Engineer: A tyrosine sits on a loop of our target, a YdhG-like domain-containing protein from Actinomycetota, and a 78-residue minibinder gathers several side chains around it.

The target sequence: MARDEVDAYLAAVPEPQRGTLMIVRARILDVLHDPEDSLTGRQPEECITYGIPTVKVEGRSIAGYAAYTRHCSYFPMSGAVLGKLEAELVGYITSRGTLRFAVDAPLSAELVRQLVRARQQDVLARGR

The starting binder: VTEEQEAQLLQLWLDLFQDALDDLYEDITETGGTSDDTITTRVLDFGMTREEFIAFFVQEHRDEFREFMRAEYPALFQ

A model of the two together, with the target as the first chain:
Amino acid sequence: MARDEVDAYLAAVPEPQRGTLMIVRARILDVLHDPEDSLTGRQPEECITYGIPTVKVEGRSIAGYAAYTRHCSYFPMSGAVLGKLEAELVGYITSRGTLRFAVDAPLSAELVRQLVRARQQDVLARGR
Amino acid sequence: VTEEQEAQLLQLWLDLFQDALDDLYEDITETGGTSDDTITTRVLDFGMTREEFIAFFVQEHRDEFREFMRAEYPALFQ
């Protein structure tokens, strides 16, 4: 299953990035499993897309994450997400499609909740 | 999909993912990568420029690229 490919990706990541990403992965899935935070009510799927662990709902990419040598990144999958969270993202290095975080400092549960909710809203607003 | 529409789709995709590709490229060229995949091997063996890498990466992932962009911009897939 594609979840096994995500597990294999994470097993190959060195510490501290591996532990950090395992926390972020769990936080993404917690949002999408929570009836108050899942805007579609559909179950998330994990896969590898473009070589990157990706979480999808009904074929739409909701979030991705990756480890690099000197940082980790979160991918909001839309240029419309990070701009909605400017105040919360003060102190982070961002672009339209990338949020960087330190190898040993996972994104907080509340920030992940806001990111995942904003992307779900973006998906619904664009249709499908 | 016309060639013009394909170029437009590529630019929209790069707006989201070029930084991720830049990070991957830097990891491969600075550390030799951690994977034996075709892309890592080609970058190291041929000394690809960043632009050559991006073009090669998108070509190697064309199905995933089109699947993602069809979902995000269905009106451009006619």

How do they meet?

Analyst: All structures and binding outcomes here come from computation rather than measurement. That tyrosine, target Y50, touches W13 and F17 on the binder's first helix and F57, H61 and E64 on its third. Elsewhere, acidic binder residues pair with target arginines.

Engineer: What does W13→V + Y73→W do to the binder?

Analyst: W13 lies against target Y50 and hydrogen-bonds to it, while loop residue Y73 grazes target R126. The variant is expected to reduce affinity sharply. It has no reliable bound arrangement, plausibly because valine offers neither the ring nor the hydrogen bond, though either swap could be responsible.

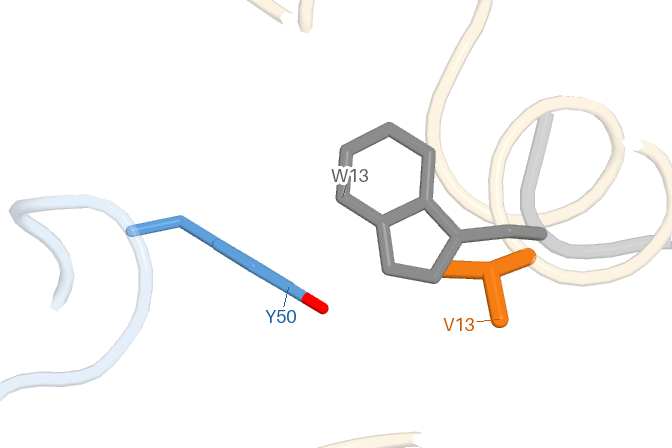
W13→V beside target Y50, with the old side chain gray, the new one orange and target residues blue. In every panel, a dashed line is a polar contact in that particular model; only those that persist from model to model count as bonds in the text.

Engineer: And F65→K + A71→Q, on the third helix?

Analyst: F65 brushes target Y50, and A71 rests against target R60. Together the swaps are predicted to destabilize the complex severely, leaving the binder's placement uncertain. A charge at the edge of the aromatic cluster may be costly.

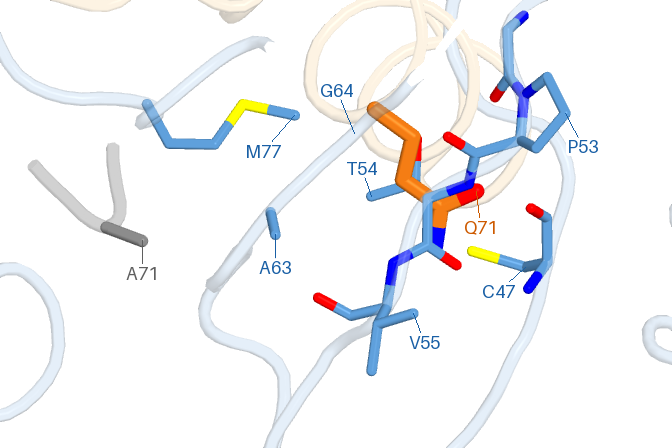
A71→Q overlaid on the earlier pose, with target residues including I52, P53 and M77.

Engineer: How about D19→N + A20→T, on the first helix?

Analyst: D19 hydrogen-bonds to target S95, and A20 sits against target F75. This pair is expected to reduce affinity greatly. No dependable pose emerges, so I can only suggest that polar, branched threonine suits that ring poorly, or that the aspartate's charge matters.

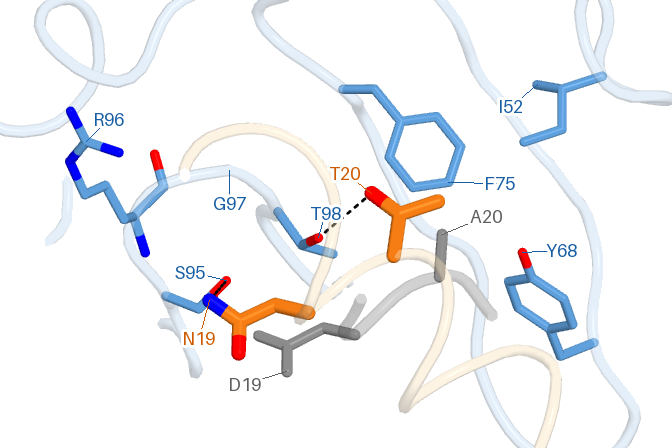
D19→N + A20→T with target F75, S95 and T98.

Engineer: What happens with A20→M + T41→R?

Analyst: A20 touches target F75, whereas T41, on the second helix, has no lasting target contact. The variant is predicted to stabilize the complex and becomes the current lead. M20 reaches target Y50 as well as F75, while R41 stays unengaged. A flexible, nonpolar chain bridging the rings is the likelier explanation, although neither swap is tested alone.

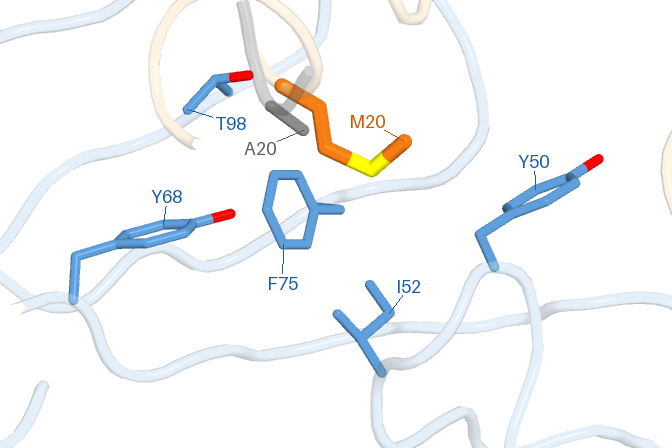
A20→M among target Y50, I52 and F75.

Engineer: What about E67→K + E72→D, on the third helix?

Analyst: E67 skims target K56. E72 forms salt bridges with target R60, R119 and R126, near the like-charged D122. These swaps are expected to reduce affinity, so they are dropped. K67 has no stable partner, and D72 keeps the bridges. Backbone hydrogen bonds appear from D72 to target R126 and from A71 to target R60, but one from E64 to target Y50 disappears. That loss, or added positive charge near a basic patch, may outweigh the gains.

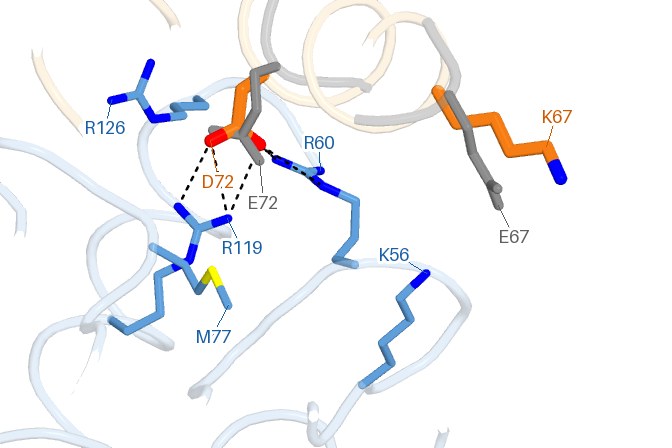
E67→K + E72→D with target K56, R60, R119 and R126.

Engineer: How does D15→S + M20→T fare?

Analyst: On the first helix, D15 only just reaches target R96, and M20 spans target Y50 and F75. The combination is predicted to destabilize the complex strongly. S15 hydrogen-bonds to target R96 and T20 to target T98, but position 20 loses target Y50, and binder L16 loses target M77. The new polar bonds apparently cannot replace that packing.

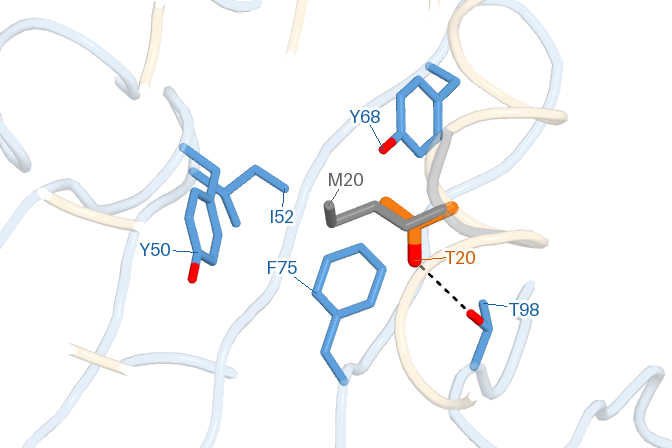
M20→T with target Y50, F75 and T98.

Engineer: And L16→N + F57→L?

Analyst: In the current lead, L16 lies against target M77 and S78, and F57 against target Y50. This variant is expected to reduce affinity substantially, and its contacts cannot be assigned with confidence. Both swaps remove nonpolar surface, which may be the cause.

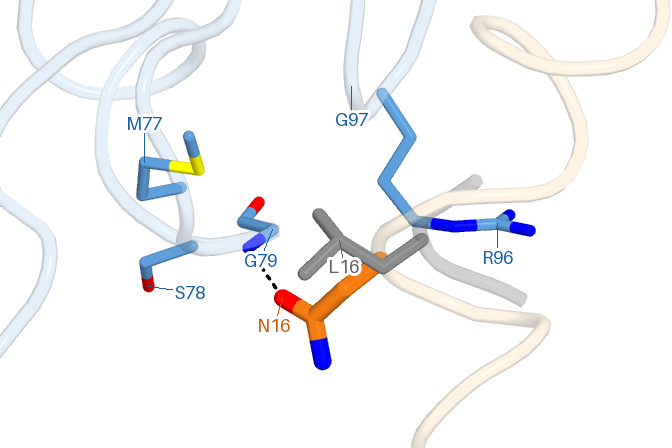
L16→N near target M77, S78 and G79.

Engineer: What comes of L24→G + A71→V?

Analyst: L24, on the first helix, leans on target Y68, and A71 on target R60. The pair is predicted to destabilize the complex. V71 still meets that arginine, but G24 scarcely reaches the tyrosine. Glycine may cost both packing and helix stability, and valine is also a mediocre helix former.

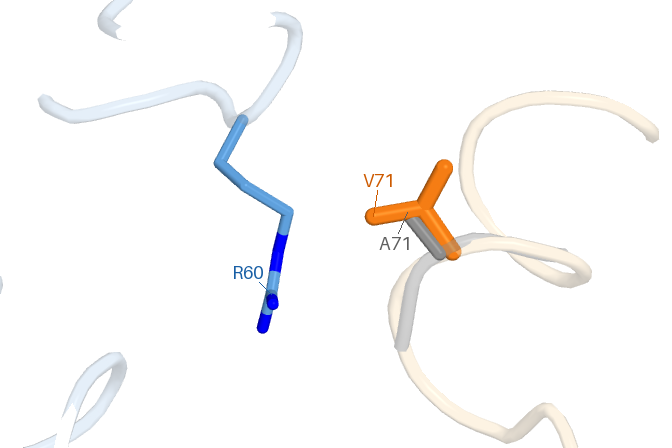
A71→V beside target R60.

Engineer: How about G33→K + A71→G?

Analyst: G33, in a loop, grazes target T69, while A71 rests on target R60. These swaps are expected to enhance affinity, and both join the current lead. K33 finds no steady partner, but G71 makes a backbone hydrogen bond to target R60, perhaps because glycine allows a closer approach. Packing also shifts: D19 moves from target S95 to T98, M20 gains target I52, and L16 and L24 release target M77 and Y68, respectively. Neither swap can take sole credit.

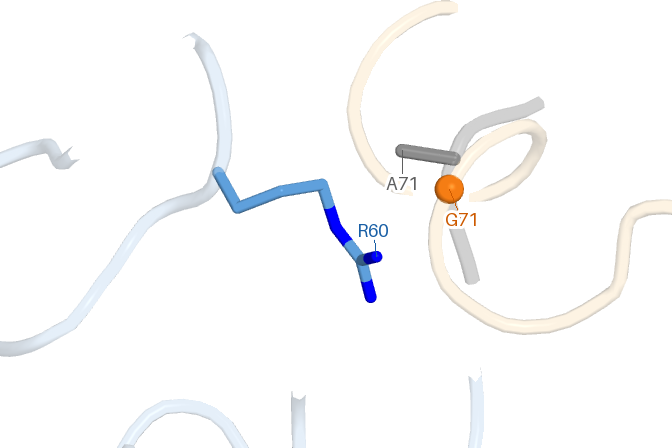
A71→G beside target R60.

Engineer: What does D15→E + E72→T do?

Analyst: D15 lightly touches target R96 and G97, and E72 pairs with target R60, R119 and R126. The variant is predicted to destabilize the complex greatly. E15 gains a salt bridge to target R96, but T72 merely brushes target R60. Leaving the arginine cluster without its acid probably costs more than the new bridge returns.

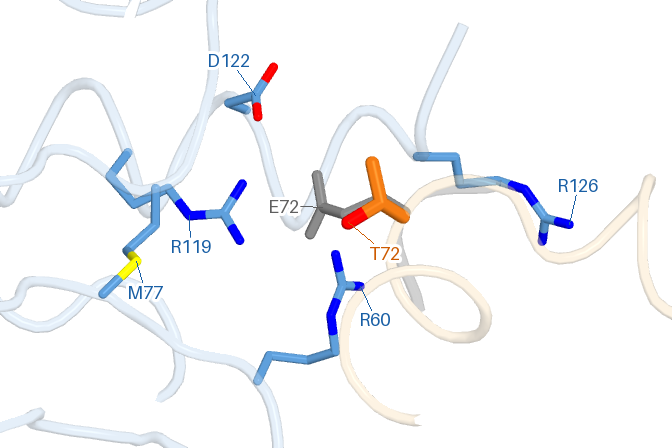
E72→T with target R60, R119, D122 and R126.

Engineer: And F65→Y + F68→L?

Analyst: F65 is at the fringe of target Y50, and F68, a turn along the helix, presses on target S61 and M77. This combination is expected to reduce affinity steeply. There is no trustworthy pose to inspect, but leucine may underfill the space, or the added hydroxyl may fit poorly.

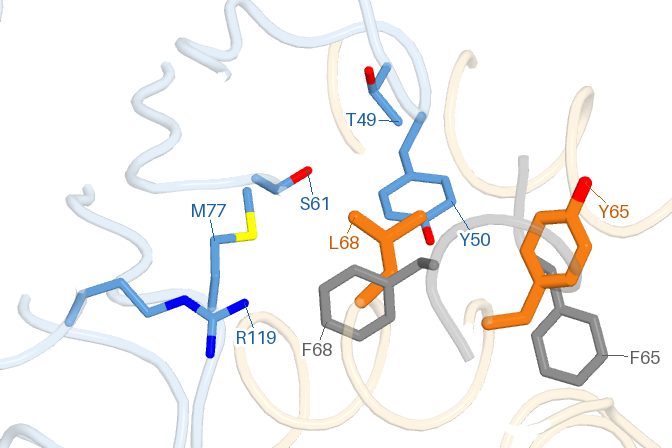
F65→Y + F68→L overlaid on the earlier pose, with target Y50, S61 and M77.

Engineer: What about L16→Q + E64→I?

Analyst: L16 contacts target S78. E64 nestles against target T49 and Y50, with backbone-mediated hydrogen bonds to the latter. The swaps are predicted to destabilize the complex severely, and the binding geometry is unresolved. Isoleucine's side chain cannot hydrogen-bond, and glutamine makes a nonpolar contact polar, so either could contribute.

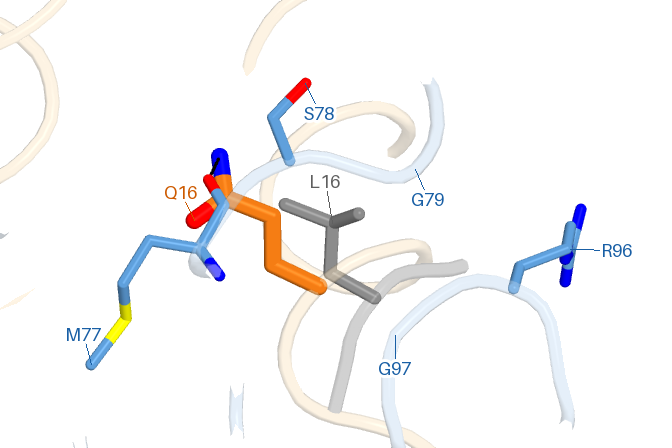
L16→Q near target M77, S78 and R96.

Engineer: How does F17→Y + F68→W compare?

Analyst: F17 meets target Y50 and M77, and F68 meets target S61 and M77. The pair is expected to reduce affinity by a wide margin. Y17 keeps only target Y50, W68 has no persistent contact, and the binder shifts. D23 loses its packing on target H71, while D27 loses target Y68 and its bond to the T69 backbone. The larger rings probably fit poorly around target M77, disturbing distant contacts too.

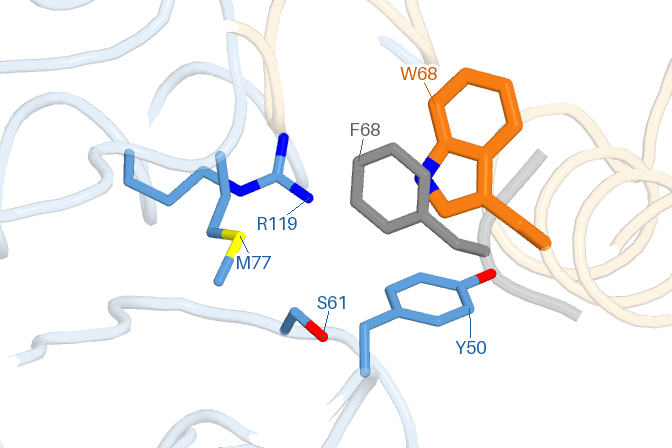
F68→W with target Y50, S61, M77 and R119.

Engineer: And H61→M + E64→L?

Analyst: Both original residues touch target Y50, and E64 also hydrogen-bonds to it and contacts target T49. This variant is predicted to destabilize the complex heavily, with no convincing docked structure. Both nonpolar replacements for E64 fare badly, suggesting that its hydrogen bonding matters, though each comes with another swap.

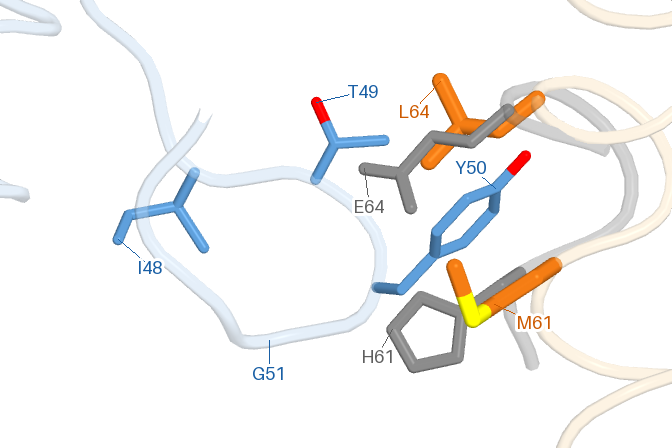
H61→M + E64→L overlaid on the earlier pose, with target T49 and Y50.

Engineer: What happens with D63→R + G71→N?

Analyst: D63, on the third helix, makes no regular target contact, and G71 has its backbone bond to target R60. Affinity is expected to stay about the same, so the current lead stands. R63 remains unengaged, while N71 keeps the bond and also rests against that arginine. Glycine is apparently not essential there.

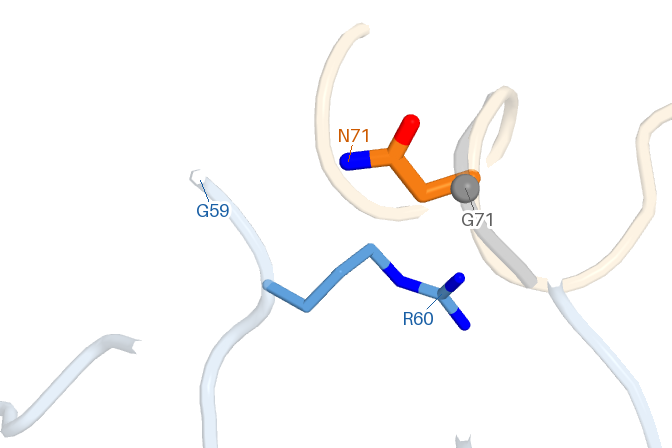
G71→N beside target G59 and R60.

Engineer: How about S35→P + F65→M?

Analyst: Loop residue S35 has no consistent target partner, and F65 brushes target Y50. Together the swaps are predicted to stabilize the complex, making this the current lead. P35 settles against target Y9 and V13, while M65 remains marginal. Proline may add a nonpolar foothold and stiffen the loop, though methionine could also contribute.

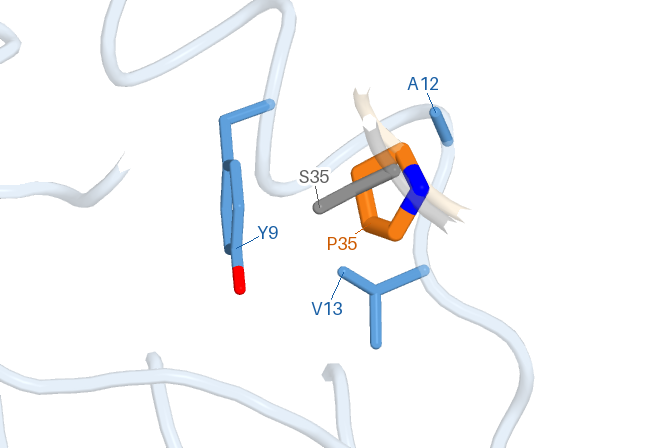
S35→P with target Y9, A12 and V13.

Engineer: Which design is best overall?

Analyst: The one carrying A20→M + G33→K + S35→P + T41→R + F65→M + A71→G, a set expected to enhance affinity greatly over the start.

Its sequence: VTEEQEAQLLQLWLDLFQDMLDDLYEDITETGKTPDDTITRRVLDFGMTREEFIAFFVQEHRDEMREFMRGEYPALFQ

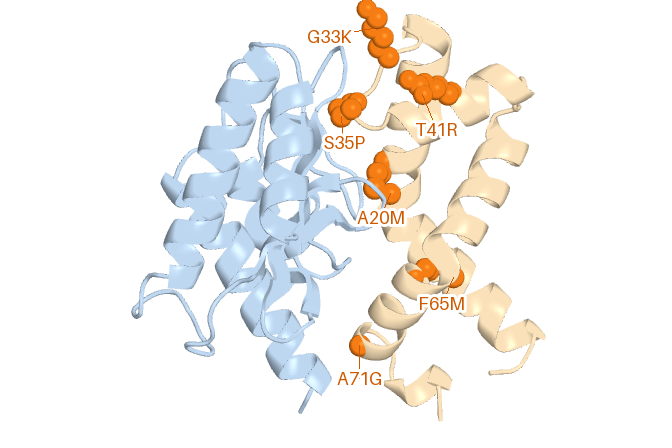
The whole final complex, with the target pale blue, the binder pale orange and side chains that differ from the start as orange spheres.

Engineer: So what does this target want from a binder?

Analyst: The predictions favor surrounding target Y50 with the rings of W13, F17, F57 and H61, plus a hydrogen-bonding glutamate at 64. They also favor nonpolar packing nearby: methionine at 20 across target Y50, I52 and F75, leucine at 16 against target S78, and phenylalanine at 68 against target M77.

Around that core, the preferred side chains are acidic. D19 bonds to target S95, D23 to target H71 and R100, D27 to target T69, E30 to target R70, and E72 to the target's arginine cluster. Glycine or asparagine at 71 allows a backbone bond to target R60, and proline at 35 reaches target Y9 and V13.

Because the swaps come in pairs, lessons about single positions remain inferences. Still, the predictions argue against threonine at 20, polar residues at 16, nonpolar ones at 64, larger rings at 17 and 68, stripping rings from around target Y50, and removing the charge at 72.